The starting design is a nanobody that sits against a helical face of a peptidase, gripping it with all three CDRs and part of the framework.

Target sequence: MIASFRHKGLKKLYEQGDRSKIAADYADKIERILARLDQAADPADMDLPGYRLHGLKGDLKGFWSVTVSGNWRIIFRFDDGHADDVDLIDYH

Starting nanobody: QVQLQESGGGLVQAGGSLRLSCAVSGIIDSIKVMYWYRQAPGKQRELVAIIDKSQNAEYADSAKGRFTISRDNTKNTVYLQMDNLKPEDTAVYYCNAARLPRPYWGQGTQVTVSS

Computed backbone of the complex, before any changes:
């Protein structure tokens, strides 16, 4: 389950179904990613075809990344069966 | 409240086909994503397929190429067409509806594939 968000737009989408802070073109994929992450027991549950799951390095060490579209990623930490600090970033 | 009821399970010979159905009832406007999961005895529940309201489908590696998820939004029903079944596909198959933040689960339908 998702315990916390860094991104307020993702939080609104997750808690209220409010897509207003999410680009319309990505909203369906973001909802699929959040729905899958909400049910994940560990990061490996996010290893679906096309998600390109991988761990991040440097300043984001400890985060996992999945692909939304193009340069856009959903990143998250995973602690004790919960996803934390879920964020939507433009990653080059 | 949302209720999910699976059907279409049963005994089938290896190489055969089954079509599972999941009927969704209740207040369904908030259902964004539908899933099929399966759980074999002594194993962890695993994802089989995902579908959203726009008919975008995603599959686990074990299902890709043999299974097809589909969704009839007018009937509020999700299907899993399973072709070329193998004994390792034997499991209880569960329908799941993602209403963020909380999912709804069906009771499961048994699929048994004999060699």
């Amino acid at each position: 389950m998702i315990a916390s968000f860094r991104h307020k737009g993702l939080k609104k989408l997750y808690e209220q179904g409010d897509r207003s802070k999410i680009a319309a073109d990505y909203a369906d994929k973001i909802e699929r990613i959040l729905a899958r992450l909400d049910q994940a027991a560990d990061p490996a549950d996010m290893d679906l075809p096309g998600y390109r799951l991988h761990g991040l390095k440097g300043d984001l060490k400890g985060f996992w990344s999945v692909t939304v579209s193009g340069n856009w990623r959903i990143i998250f930490r995973f602690d004790d069966g919960h996803a934390d600090d879920v964020d939507l970033i433009d990653y080059h | 409240q949302v209720q999910l009821q699976e059907s279409g399970g049963g005994l089938v010979q290896a190489g055969g086909s089954l079509r599972l159905s999941c009927a969704v009832s209740g207040i369904i406007d908030s259902i964004k994503v539908m899933y099929w999961y399966r759980q074999a005895p002594g194993k962890q529940r695993e994802l089989v397929a995902i579908i959203d309201k726009s008919q975008n489908a995603e599959y686990a590696d074990s299902a890709k190429g043999r299974f097809t998820i589909s969704r009839d939004n007018t009937k509020n029903t999700v299907y899993l067409q399973m072709d070329n079944l193998k004994p390792e596909d034997t499991a209880v198959y569960y329908c799941n509806a993602a209403r963020l933040p909380r999912p709804y689960w069906g009771q499961g339908t048994q699929v048994t594939v004999s060699s």

Numbering runs sequentially along each chain, not by an antibody scheme. All structures and outcomes here are computational predictions, judged at the interface rather than measured.

The binder's D52 and E58 form salt bridges with target R32, while its Y35, Y37 and N96 hydrogen-bond around target A35, R36 and Q39. In CDR3, L100 and P101 rest on target Y14. Each mutant is built on and compared with the template, the best design so far. Swaps always name binder residues.

## Mutant 1

The E58Q+P101F variant is predicted to associate far less readily than the template. No reliable pose emerges. Glutamine cannot keep the salt bridge from E58 to target R32, and phenylalanine replaces a compact proline against target Y14. Either could be responsible.

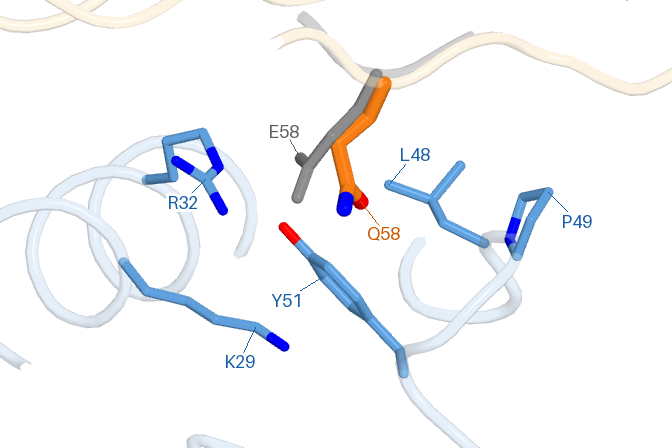
E58Q near target R32 and Y51, with the old side chain gray, the new one orange and target residues blue. Here and below, any dashes link polar atoms that lie close in one sampled model; the description keeps to bonds found in a majority of the models.

## Mutant 2

For Y35F+S54Y, predicted affinity is far higher. Binder position 35 gives up hydrogen bonds to the target backbone but now packs against target R36 and Q39 as well as A35. Position 54 trades a hydrogen bond with target D28 for packing against it. Broader packing may outweigh the lost polar contacts. Both swaps enter the template.

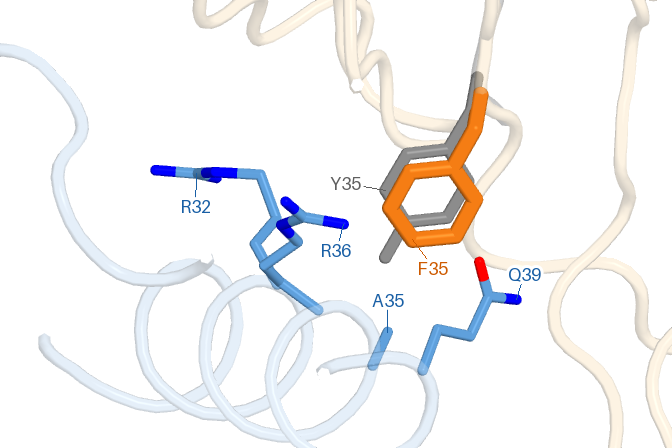
Y35F beside target A35, R36 and Q39.

## Mutant 3

With D52Y+E58H, modelled affinity worsens sharply. The complex has no dependable pose. Both carboxylates that paired with target R32 are gone, which plausibly leaves that arginine without a charge partner.

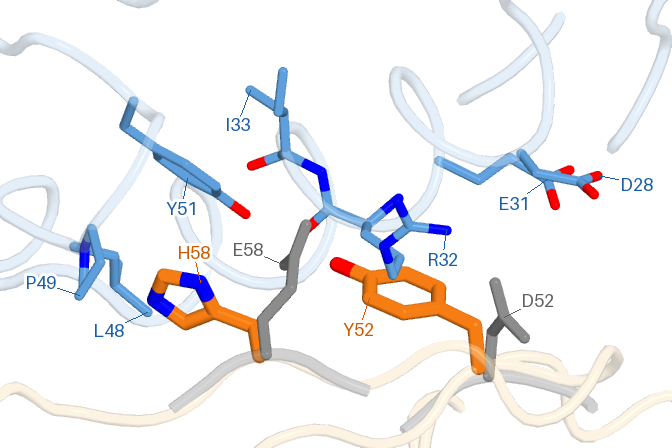
D52Y+E58H laid onto the earlier pose, near target D28, R32 and Y51.

## Mutant 4

Once E58M+L100N is introduced, the predicted interaction weakens greatly. The binder cannot be placed with confidence. Methionine lacks the charge E58 offered target R32, and asparagine puts a polar amide where leucine lay against target Y14.

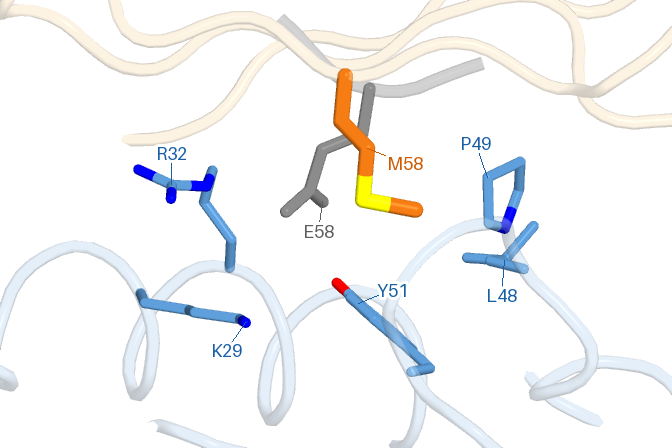
E58M near target R32 and Y51.

## Mutant 5

V33N+I50T+N96W badly hurts computed binding. No convincing complex forms. V33, which packed on target R32 and A35, turns polar, as does the lightly engaged I50. A bulky indole also replaces the amide that hydrogen-bonded to target Q39.

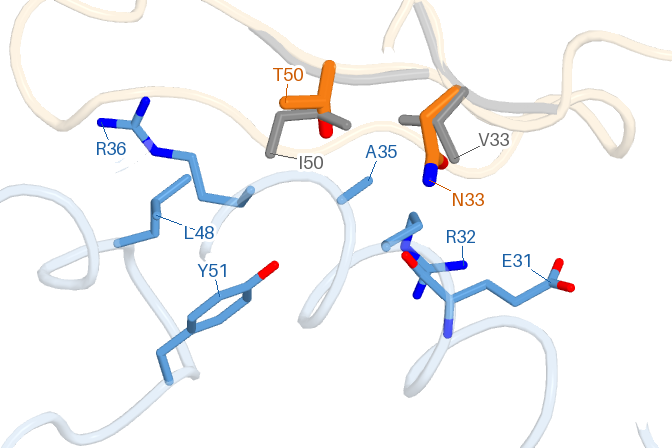
V33N+I50T overlaid on the earlier pose, beside target R32, A35 and R36.

## Mutant 6

With E58Y+L100N in place, binding is predicted to be much weaker. The pose is again uncertain. Tyrosine can hydrogen-bond but cannot restore the salt bridge to target R32. Since L100N is present here too, its cost cannot be separated from that of losing E58.

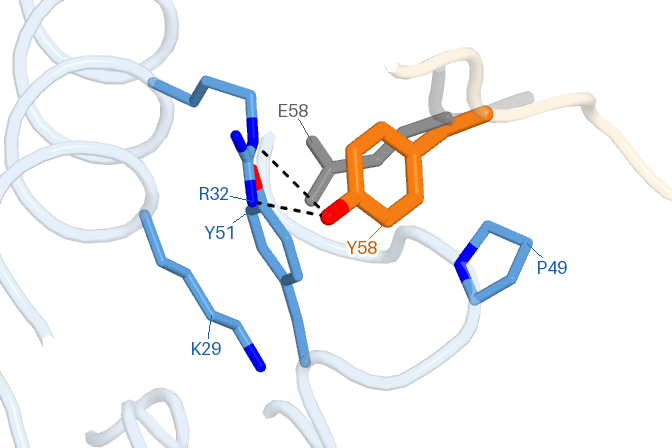
E58Y near target R32 and Y51.

## Mutant 7

The V33Y+I50Y+Y54F variant is expected to associate far less readily. With no trustworthy pose, I can only infer that large rings at binder positions 33 and 50 crowd the target helix carrying R32, A35 and R36. Y54F removes just a hydroxyl.

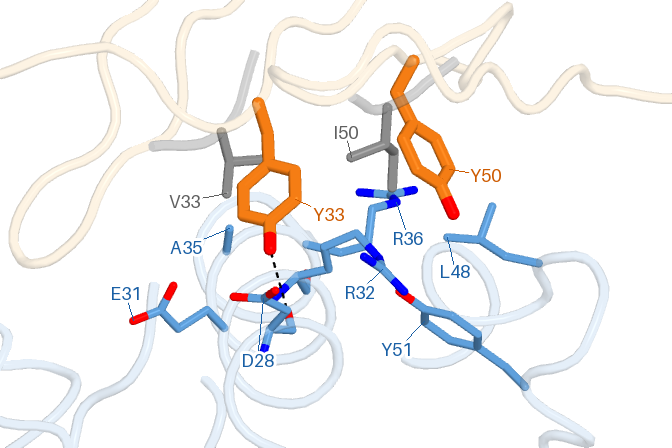
V33Y+I50Y facing target R32, A35 and R36.

## Mutant 8

For D52Q+Y59E+N96S, computed affinity is far lower. The docking becomes unreliable. Glutamine neutralizes a partner of target R32, and serine may be too short to reach target Q39 as N96 did. Y59 only brushed target L48 and P49.

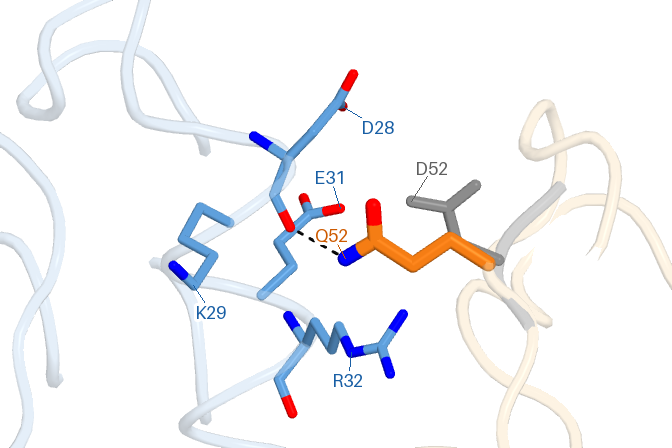
D52Q near target D28 and R32.

## Mutant 9

With K32R+K53R, predicted affinity improves greatly. The binder's new R32 keeps the lysine's salt bridge to target E31 and adds hydrogen bonds to the backbone of target L13 and Y14, as a branched guanidinium is well built to do. Binder R53 gains only an unpromising proximity to the like-charged target R19. The contacts point to position 32, though the swaps are not separated. Both join the template.

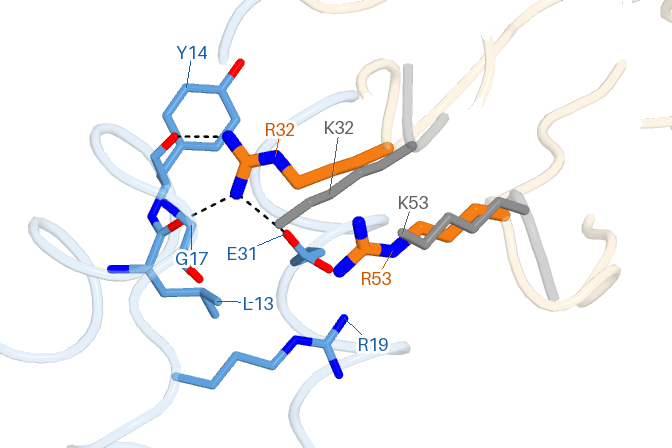
K32R+K53R near target L13, Y14, R19 and E31.

## Mutant 10

Once D29S+L100M is introduced, the modelled interaction stays about the same. Binder position 29 has no steady contact either way. Methionine keeps target Y14 and exchanges E15 for L34, A35 and D38, and binder R53 finds a salt bridge to target E31. These contacts bring no net gain, so the template stands.

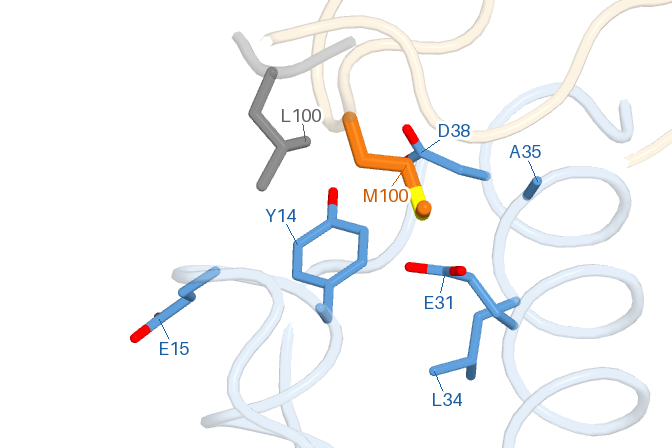
L100M among target Y14, L34, A35 and D38.

## Mutant 11

R99V+L100M+P103S helps predicted binding. The flexible methionine now lies across target Y14, E31 and A35, while serine largely gives up the proline's packing on target Q39. Position 99 has no lasting contact before or after. Because L100M also appeared in a neutral mutant, the contacts do not clearly explain the gain. All three swaps are carried forward.

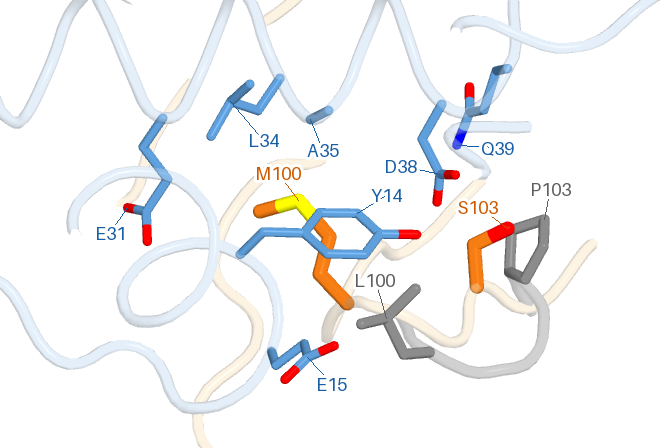
L100M+P103S near target Y14, E31, A35 and Q39.

## Mutant 12

With R32K+M100L+S103P in place, modelled binding is weaker than the template's. Lysine loses the backbone hydrogen bonds to target L13 and Y14 and the salt bridge to target E31. Leucine also loses touch with E31, while proline regains target Q39. This fits a useful role for the binder's R32 without isolating it.

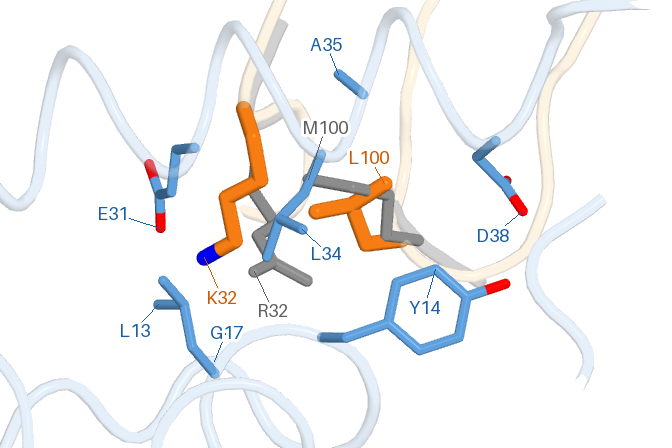
M100L+R32K near target L13, Y14 and E31.

## Mutant 13

The D52Y+E58I+Y59F variant is predicted to associate far less readily. No credible pose remains. Again both acidic partners of target R32 are removed, a likelier cause than the missing hydroxyl at the peripheral binder position 59.

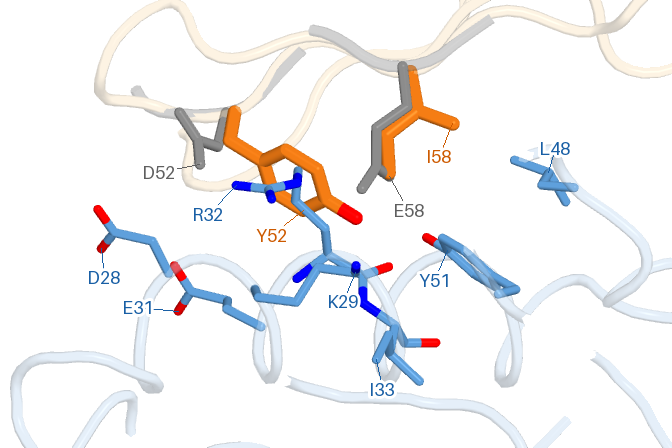
D52Y+E58I laid onto the earlier pose, near target D28, R32 and Y51.

## Mutant 14

For D52E+P101M, expected affinity is far lower. Glutamate keeps the salt bridge to target R32 but now presses against the like-charged target D28. Methionine touches target E15 as well as Y14, yet the binder's R32 loses its hydrogen bonds to the target backbone. Perhaps the proline was holding CDR3 in a shape that supports them.

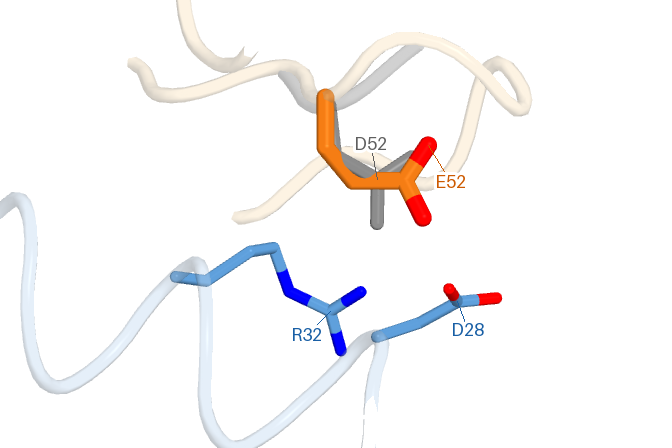
D52E beside target D28 and R32.

## Mutant 15

With D52E+Y54N, computed affinity worsens. The longer acid again presses on target D28. Asparagine hydrogen-bonds to that residue but gives up the ring's packing on it and on target R19. D52E is common to both setbacks, suggesting that length matters here as well as charge.

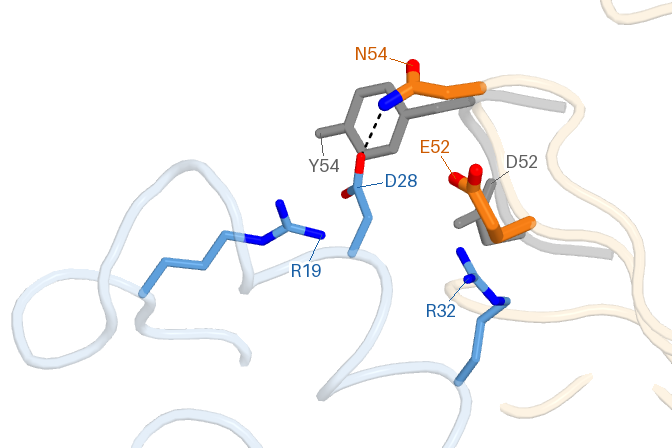
D52E+Y54N near target R19, D28 and R32.

## Mutant 16

Once F35W+M100F is introduced, the predicted interaction weakens greatly. Phenylalanine keeps the methionine's partners, but tryptophan loses packing on target R36. Binder Y37 and N96 lose their hydrogen bonds to target Q39, though S103 gains one, and binder R32 lets go of the target Y14 backbone. The extra bulk probably displaces its neighbors.

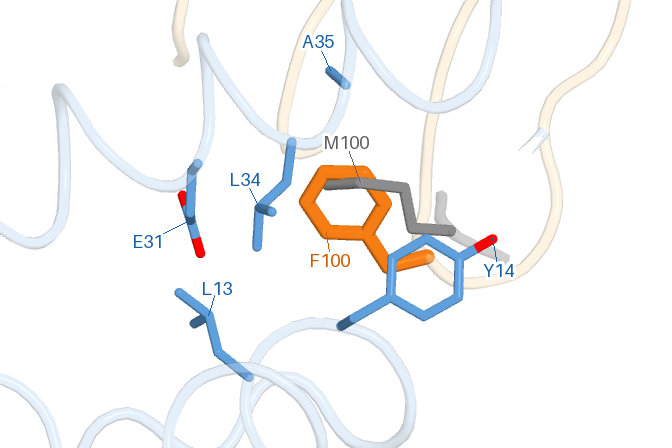
M100F among target Y14, E31 and A35.

## Mutant 17

D29S+S30I+F35Y hurts modelled binding. Binder positions 29 and 30 stay out of steady contact. Tyrosine recovers a hydrogen bond to the backbone of target A35 but loses packing on R36. That supports phenylalanine at 35, though indirect effects of the other swaps remain possible.

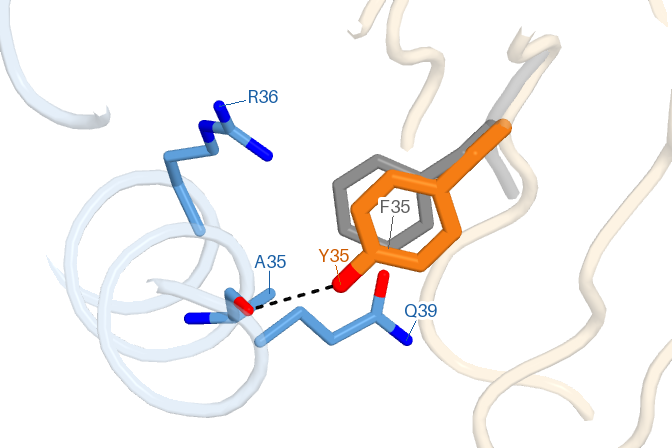
F35Y beside target A35, R36 and Q39.

## Mutant 18

With V33I+Y54F in place, predicted binding is about the same. Isoleucine adds target R32 to the valine's contacts with E31 and A35. Phenylalanine packs on target R19 and D28 just as tyrosine did, so the hydroxyl appears dispensable. The template stays.

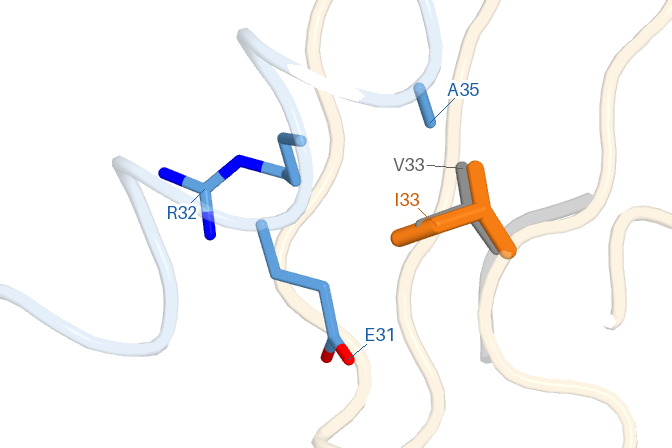
V33I beside target E31, R32 and A35.

## Mutant 19

The Y54I+N56Y variant is expected to associate about as readily as the template. Isoleucine keeps target D28 but loses R19. At binder position 56, packing on target R32 replaces a hydrogen bond to D28. Gains and losses may cancel, and neither swap is kept.

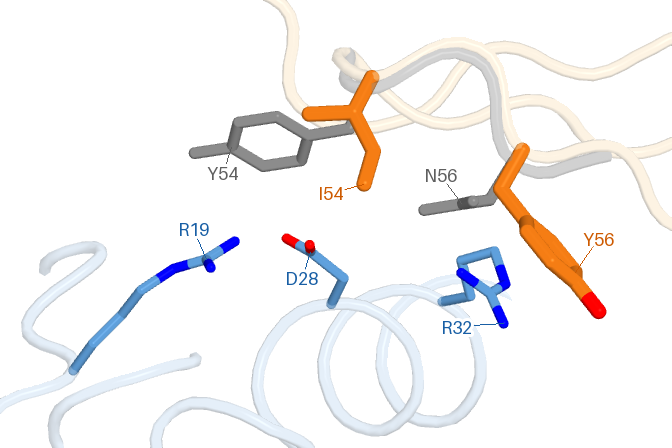
Y54I+N56Y near target R19, D28 and R32.

## What this target wants

The best design is mutant 11, which carries K32R+Y35F+K53R+S54Y+R99V+L100M+P103S. It has a confidently modelled interface and is predicted to bind far better than the start.

Final nanobody: QVQLQESGGGLVQAGGSLRLSCAVSGIIDSIRVMFWYRQAPGKQRELVAIIDRYQNAEYADSAKGRFTISRDNTKNTVYLQMDNLKPEDTAVYYCNAAVMPRSYWGQGTQVTVSS

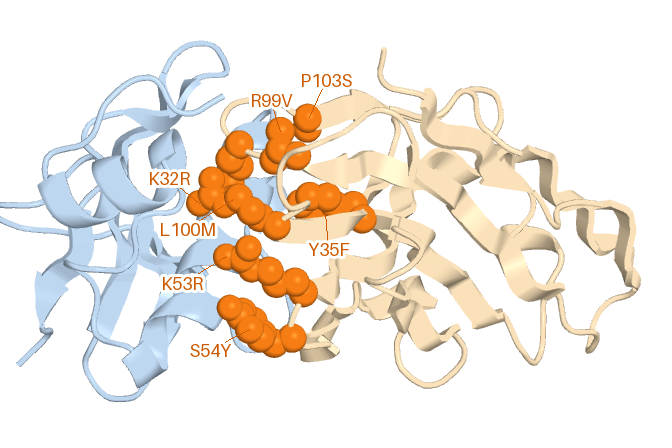
The final complex, with the target pale blue, the binder pale orange and side chains that differ from the start as orange spheres.

The predictions favor aspartate at binder position 52 and glutamate at 58, both paired with target R32. Every mutant that removes either charge loses a reliable pose, although each carries other swaps too. They also favor arginine at binder position 32, reaching target E31 and the L13 and Y14 backbone, and phenylalanine at 35 against target A35, R36 and Q39.

Around this core, the models prefer a modest hydrophobic side chain at binder position 33, a ring or aliphatic group at 54 against target D28, and methionine or leucine at 100 beside P101 on target Y14. Binder Y37 and N96 are best left to hydrogen-bond with target Q39. The swaps to avoid, judging from these combinations, are a longer acid at 52, large rings at 33, 50 or 96, tryptophan at 35, asparagine at 100, and replacement of P101.